# A nanobody against a bacteriophage protein

The starting design is a 112-residue nanobody that lies across a largely helical face of its target, a bacteriophage protein.

Target: MSTIVYGILSESGLVALRGEPVEIENNAGMTFGIHCNARKRPDDEQRFVVTNIETGMRAGWGATRDAAIASARQRVRDAIKRGTLARTLEAGIKTRDEILTRRDNAVMEGAA

Starting nanobody: EVQLVESGGGLVQAGGSLRLSCVASGISSLSFFNAWYRQPPGNERDWVATIIIDNTDYADSVKGRFTVSRDNAKNTLYLQMNSLEPEDTATYYCWDGDGDIWGQGTLVTVSS

Structure prediction before any mutation:
């Protein structure tokens, strides 16, 4: 699997990180990345984090890669059963696009 | 693990106001992607309002009457509900999109 770059949502907008694509079955066309937070202890429950790329939100986490993926699969299945996945995705994509537009405007105006 | 606890629900007469609070407990703070949902008696859970960072959006039925906000210093999500109508009667749930975390709900009853 090749490395991919994607954003996670923070108070300052999207923060870029490097991870790997991971497949999680869903009915909304969502894509996911997994990364290791090397600054966390090896047994930290958030050592590995699965992120929904479209929204920048965590889908799951765990102390191991497999635990993080299993966590994310469970949470996505639960969201499908609740019927909340589509609105979450729509709202997140809209907000991501607005953040990226603001960032592009700031770069074009000569500030980094 | 993160838990969300809603409070501020109760009985109020039509035309009145209530402010709901949702406090995140545990190590993590609220993510910045938050929403309020409500479930009227015998009905499905309906979306009410979303706040992502500083971007808000509302269901048409509450727009102009409800205001969602977040106080990062207090790790608290708010829903200010004004001009309440009997149709606003429901159990109100807060939600954190980071990990799809739900509160247990607070009941709001609006009498005629």

Every structure and binding change here comes from computational prediction rather than experiment. Numbering runs sequentially along each chain, without an antibody scheme.

In CDR1, Phe32 rests on target Ser10 and Glu11, and Phe33 on target Leu9, Met57, Thr88, Ala91 and Gly92. In CDR2, Ile52 touches target Ala91 and Thr95, and Asn55 hydrogen-bonds to target Glu98. In CDR3, Asp98 and Asp100 form salt bridges with target Arg58 and Arg82, respectively. Each variant is built on, and compared with, the best design so far, called the working design.

## The aromatic and acidic contacts

With F32Y+D100S, predicted affinity for the target decreases. Tyrosine adds a hydroxyl to the ring beside target Ser10 and Glu11, while serine gives up the salt bridge to target Arg82. The variant has no reliable pose, so its contacts are unknown.

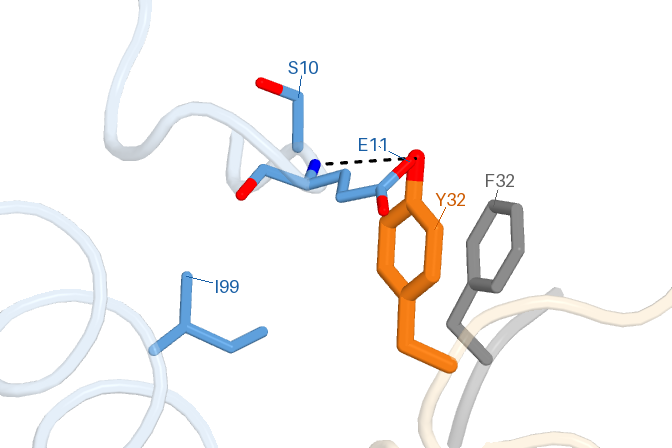
F32Y near target Ser10, Glu11 and Ile99, with the old side chain gray, the new one orange and target residues blue. Throughout, dashed lines are the polar contacts of just the one model drawn; the text goes by what most predictions agree on, which may be fewer bonds.

The F33L+D100K variant is predicted to perform worse than the working design. Leucine offers less surface than Phe33 around target Met57 and Ala91, and lysine puts a positive charge where Asp100 pairs with target Arg82. Repulsion is plausible, but no dependable pose confirms it.

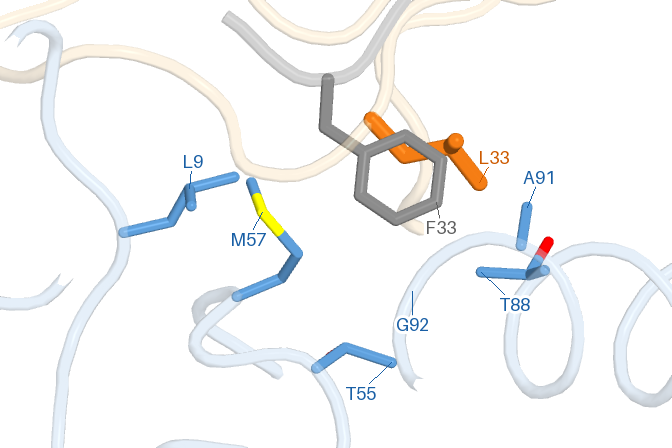
F33L overlaid on the working design's pose, near target Leu9, Met57, Thr88 and Ala91.

D57N+G97R makes the modelled interaction weaker. The binder's Asp57 only grazes target Lys94, as Gly97 does target Met57 and Arg58. Both changes add net positive charge near basic residues, which may be unfavorable, though the variant's placement is uncertain.

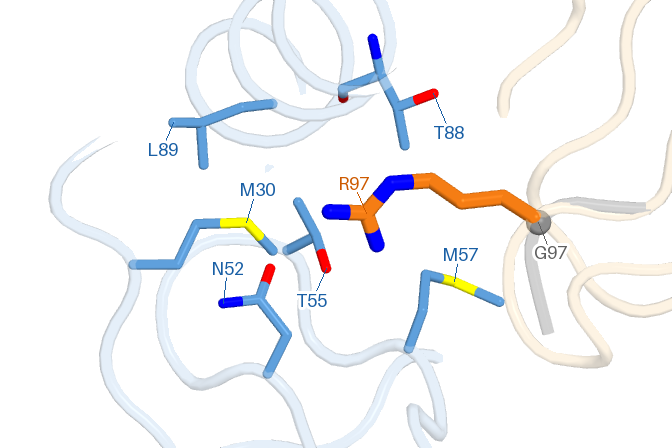
G97R overlaid on the working design's pose, near target Thr55, Met57 and Thr88.

Binding of F32H+G97D+D98Y is predicted to be impaired, and no clear pose emerges. Histidine makes position 32 more polar, and tyrosine removes Asp98's salt bridge to target Arg58. The new acid next door evidently does not rescue the combination.

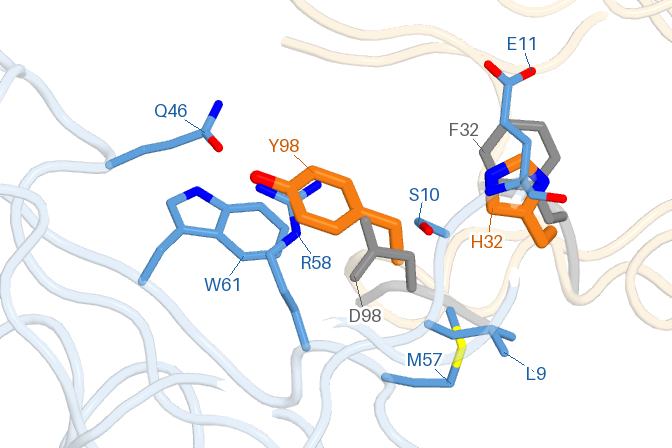
D98Y and F32H overlaid on the working design's pose, near target Ser10, Glu11, Met57 and Arg58.

Following F32H+I52F+D98S, computed affinity falls. The charge pairing with target Arg58 is again removed, and a bulkier ring replaces Ile52 against target Ala91 and Thr95. Without a trustworthy pose, the effects cannot be separated.

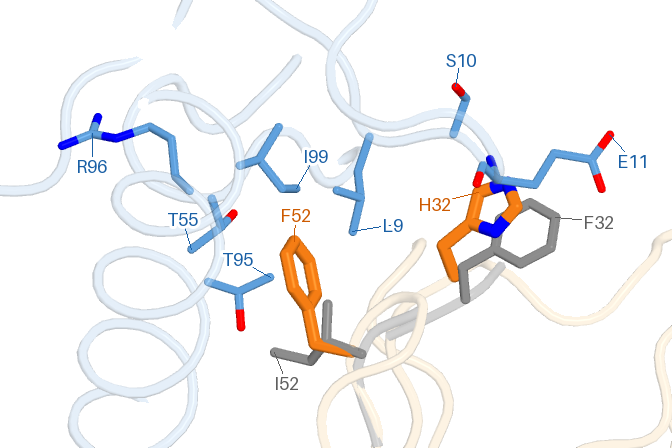
I52F and F32H overlaid on the working design's pose, near target Leu9, Glu11, Thr95 and Ile99.

G97K+D98V+D100T fares worse in the prediction and finds no settled position. It strips CDR3 of the acids that meet target Arg58 and Arg82 and adds a lysine, probably a poor match for this basic patch. The starting design remains the working design.

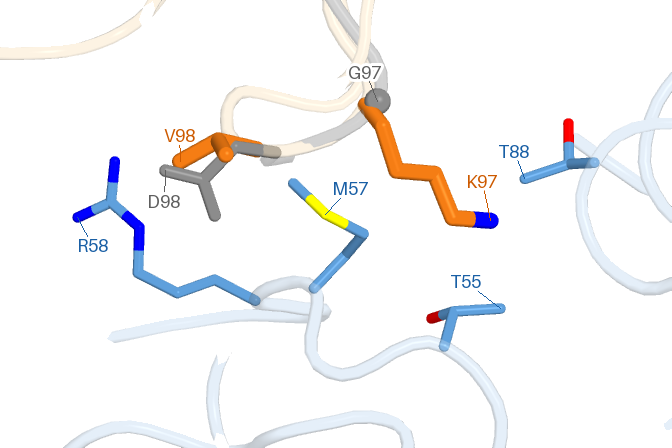
D98V and G97K overlaid on the working design's pose, near target Met57, Arg58 and Thr88.

## The loops along the target helix

N34T+D54R+N55R makes the predicted interaction stronger and becomes the working design. Positions 34 and 54 have no stable target contact before or after. Position 55 trades its hydrogen bond to target Glu98 for a place near the like-charged target Arg102, so the local contacts do not explain the gain.

Elsewhere, Phe32 gains packing on target Met57 and Ile99, and Ile53 on target Glu11, while framework Tyr37 and Trp47 lose target Thr84 and Arg87. The benefit may come from this resettling.

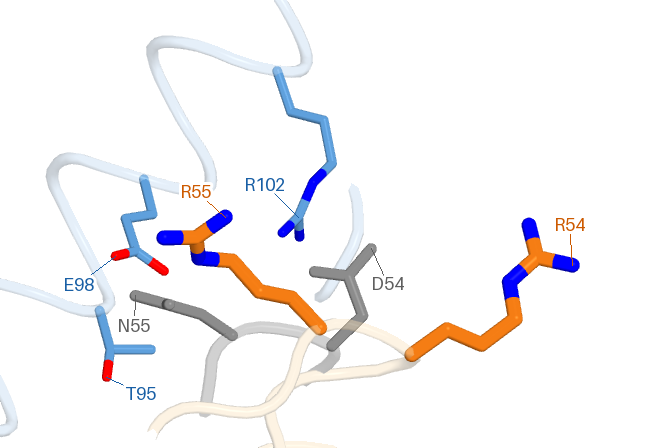
N55R and D54R near target Thr95, Glu98 and Arg102.

For F32M+D98L+G99R, predicted binding is greatly impaired, with no reliable pose. The changes remove Phe32's now broadly packed ring and the salt bridge to target Arg58. They also add a large cation at Gly99, whose backbone hydrogen-bonds to target Arg58 and Arg75.

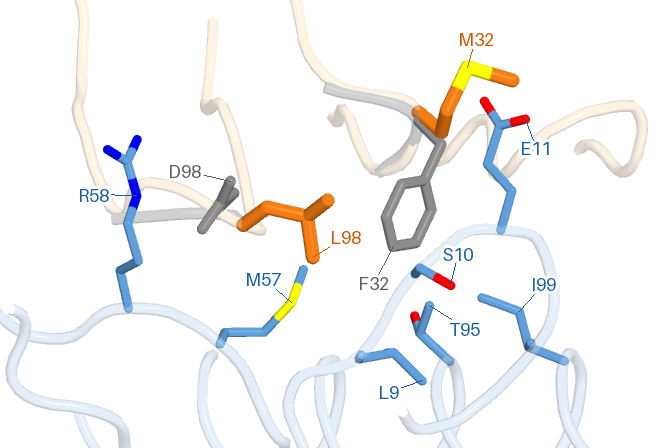
D98L and F32M overlaid on the working design's pose, near target Glu11, Met57, Arg58 and Ile99.

With F33P+I52L, predicted affinity increases greatly, and both changes are carried forward. Pro33 keeps the phenylalanine's contacts with target Met57, Ala91 and Thr95, losing Gly92. Position 52 moves from target Thr95 to Lys94. Ile53 gains packing on target Thr95 and a backbone hydrogen bond to target Glu98, which Arg54 now also engages. Trp47 regains target Arg87, while Phe32 loses target Leu9, Ser10 and Met57.

A compact, rigid proline may let CDR2 settle along the helix, but neither change is tested alone.

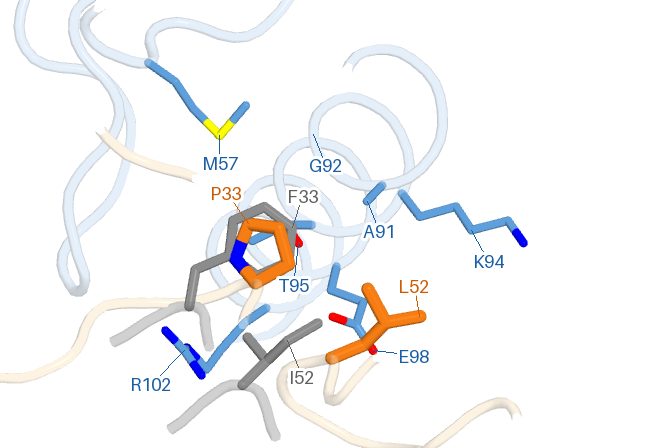
F33P and I52L near target Met57, Ala91, Lys94, Thr95 and Glu98.

L52D+I53L+R54N is predicted to perform far worse than the new working design, and its pose is unresolved. Aspartate could in principle pair with target Lys94, but it sacrifices Leu52's nonpolar packing. The other changes alter both residues that hold target Glu98.

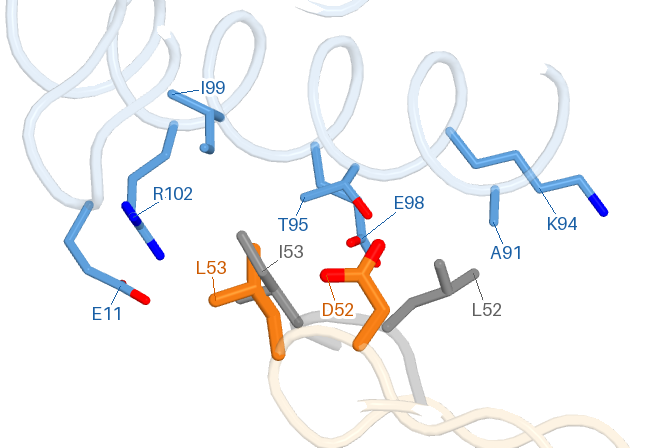
I53L and L52D overlaid on the working design's pose, near target Lys94, Thr95, Glu98 and Ile99.

## CDR2, CDR3 and their neighbors

R54N+G99I makes the modelled interaction much weaker, leaving no dependable pose. Asparagine shortens the side chain lying against target Glu98. Isoleucine adds branched bulk where Gly99's backbone meets target Arg58 and Arg75, possibly obstructing that close approach.

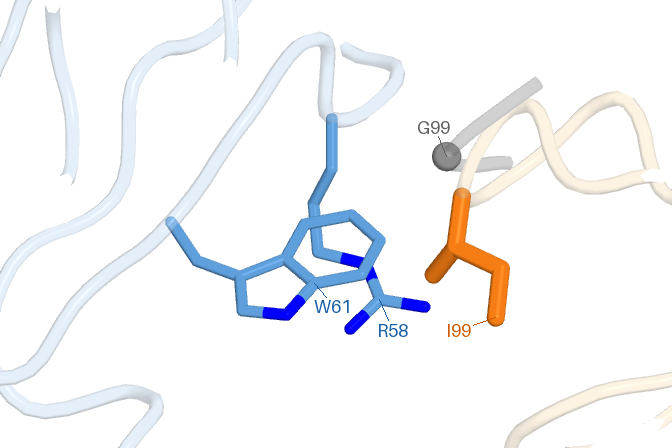
G99I overlaid on the working design's pose, near target Arg58 and Trp61.

Binding of L52Y+I53V+I101W is expected to be severely impaired. Large rings replace Leu52 on target Lys94 and Ile101 on target Trp61, while valine trims Ile53 against the helix. A poorer fit is plausible, but the variant cannot be placed with confidence.

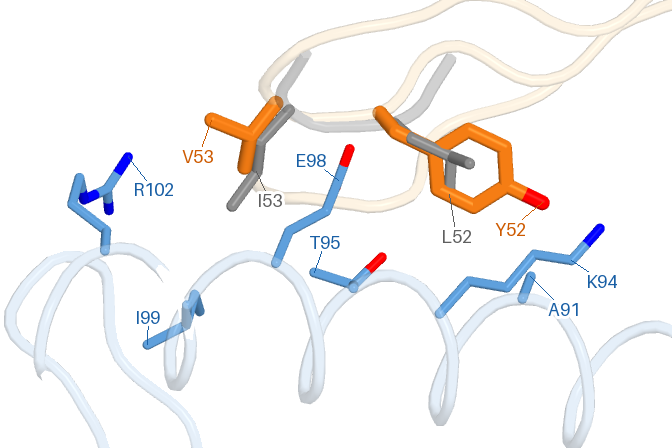
I53V and L52Y overlaid on the working design's pose, near target Lys94, Thr95, Glu98 and Ile99.

After L52Y+I101F, computed affinity drops sharply. Here the binder adopts a shifted pose. Tyr52 leaves target Lys94 for Glu11 and Ile99, and Phe101 keeps target Trp61 while adding Arg75. Arg54 loses its packing on target Glu98 and its hydrogen bond to that residue's backbone. The new aromatic contacts apparently do not repay the disturbance.

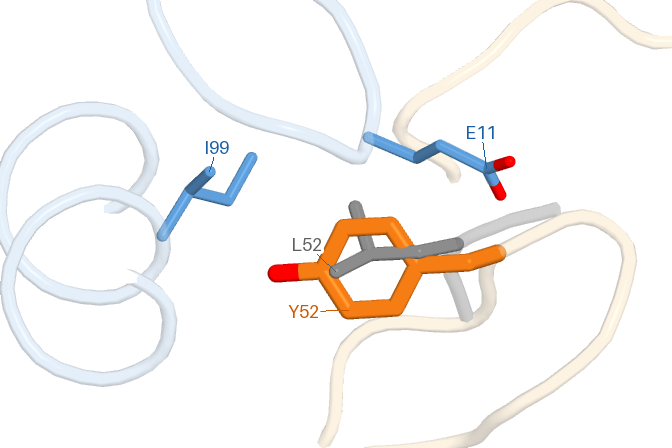
L52Y near target Glu11 and Ile99, with the earlier binder overlaid on the variant's pose.

F32L+R55L+D98E does far worse in the prediction. Phe32 now only brushes target Thr95, and removing Arg55 should ease repulsion from target Lys94. Glutamate keeps the charge at 98 but lengthens it, perhaps upsetting the fit to target Arg58. With no clear pose, the cause stays open.

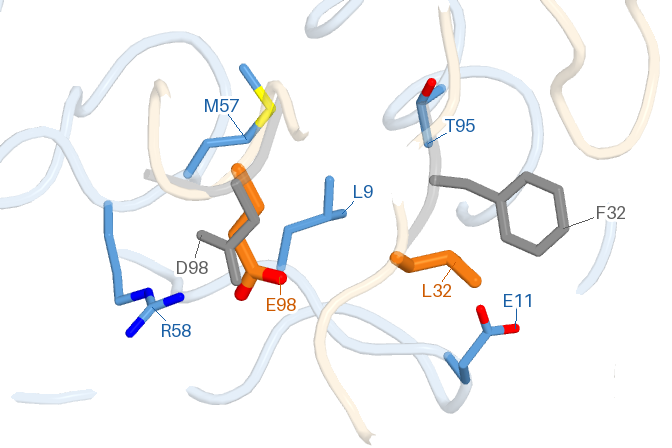
D98E and F32L overlaid on the working design's pose, near target Met57, Arg58 and Thr95.

R55D+W95K+I101Y weakens the predicted interaction greatly and yields no trustworthy pose. An acid at 55 looks suited to target Lys94. However, lysine replaces Trp95's broad packing on target Thr88 and Ala91, and another ring replaces Ile101 beside target Trp61, so any benefit could be masked.

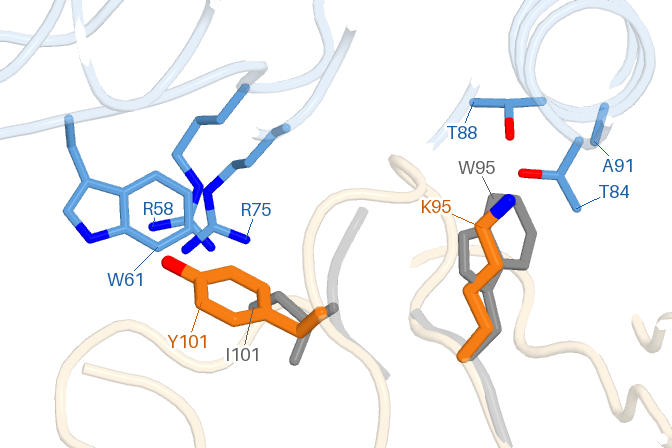
I101Y and W95K overlaid on the working design's pose, near target Trp61, Arg75, Thr88 and Ala91.

For L52I+I53A+D100L, modelled binding is impaired, and the binder sits differently. Ile52 and Ala53 leave the helix, the former for target Leu9, Ser10 and Glu11, the latter for Glu11. Leu100 packs on target Arg75, Val76 and Thr88 in place of the salt bridge to Arg82. These contacts seem a poorer substitute.

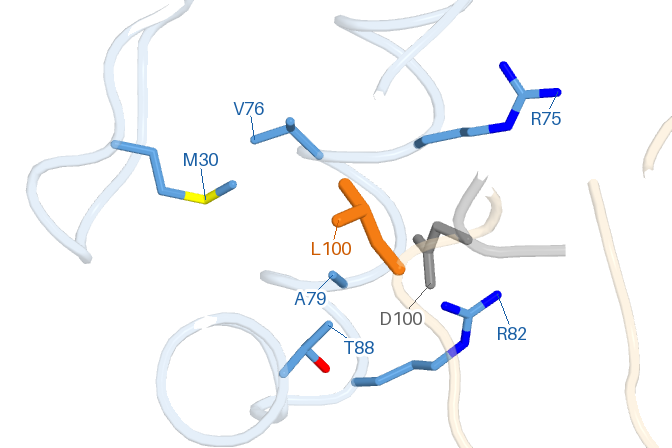
D100L near target Arg75, Val76, Arg82 and Thr88.

With F32H+L52E+G99T, predicted affinity decreases steeply and the pose is uncertain. Beyond altering the lightly engaged Phe32, the variant swaps Leu52's packing on target Lys94 for a charge and may crowd Gly99's backbone hydrogen bonds.

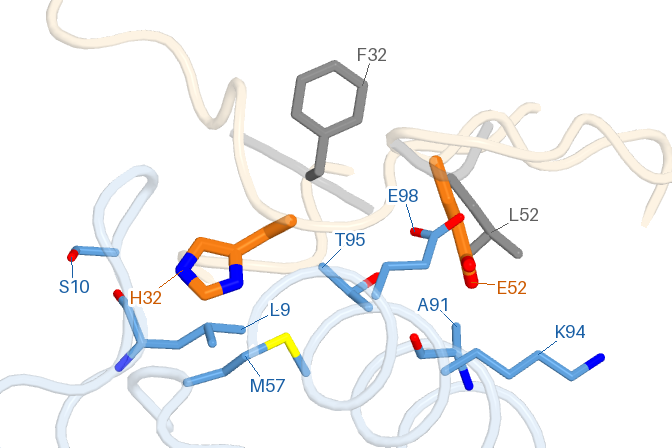
L52E and F32H overlaid on the working design's pose, near target Met57, Lys94, Thr95 and Glu98.

## The complete interface

The best design carries F33P+N34T+I52L+D54R+N55R. It is predicted to bind far better than the start, with a confidently modelled interface.

Final nanobody: EVQLVESGGGLVQAGGSLRLSCVASGISSLSFPTAWYRQPPGNERDWVATILIRRTDYADSVKGRFTVSRDNAKNTLYLQMNSLEPEDTATYYCWDGDGDIWGQGTLVTVSS

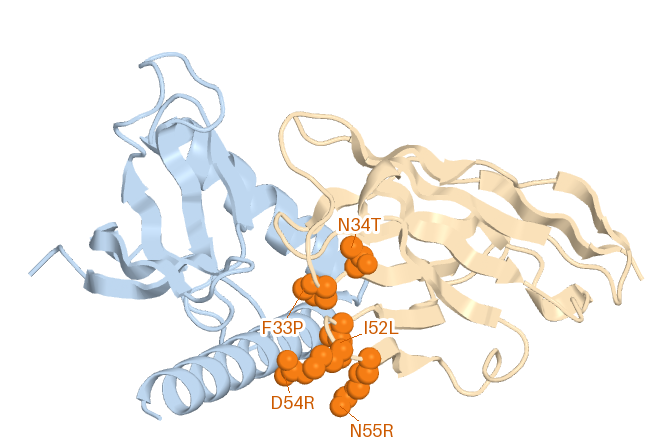
The final complex, with the target pale blue, the binder pale orange and side chains that differ from the start as orange spheres.

Since every variant combines changes, preferences at single positions are inferences. Along the target helix, the predictions favor compact nonpolar packing: Pro33 on target Ala91, Thr95 and nearby Met57, Leu52 on target Lys94, and Ile53 on target Thr95, Glu98 and Ile99. Arg54 holds target Glu98, and Asp57 forms a salt bridge with target Lys94.

In CDR3, they favor aspartates at 98 and 100 for target Arg58 and Arg82, glycine at 99 for close backbone hydrogen bonding, Trp95 on target Thr88 and Ala91, and Ile101 on target Trp61. Framework Tyr37, Trp47 and Trp102 add aromatic packing across target Arg82, Thr84 and Arg87.

The predictions disfavor combinations that remove the CDR3 acids, add positive charge to that loop, enlarge Gly99, or put rings or acids at 52 or rings at 101.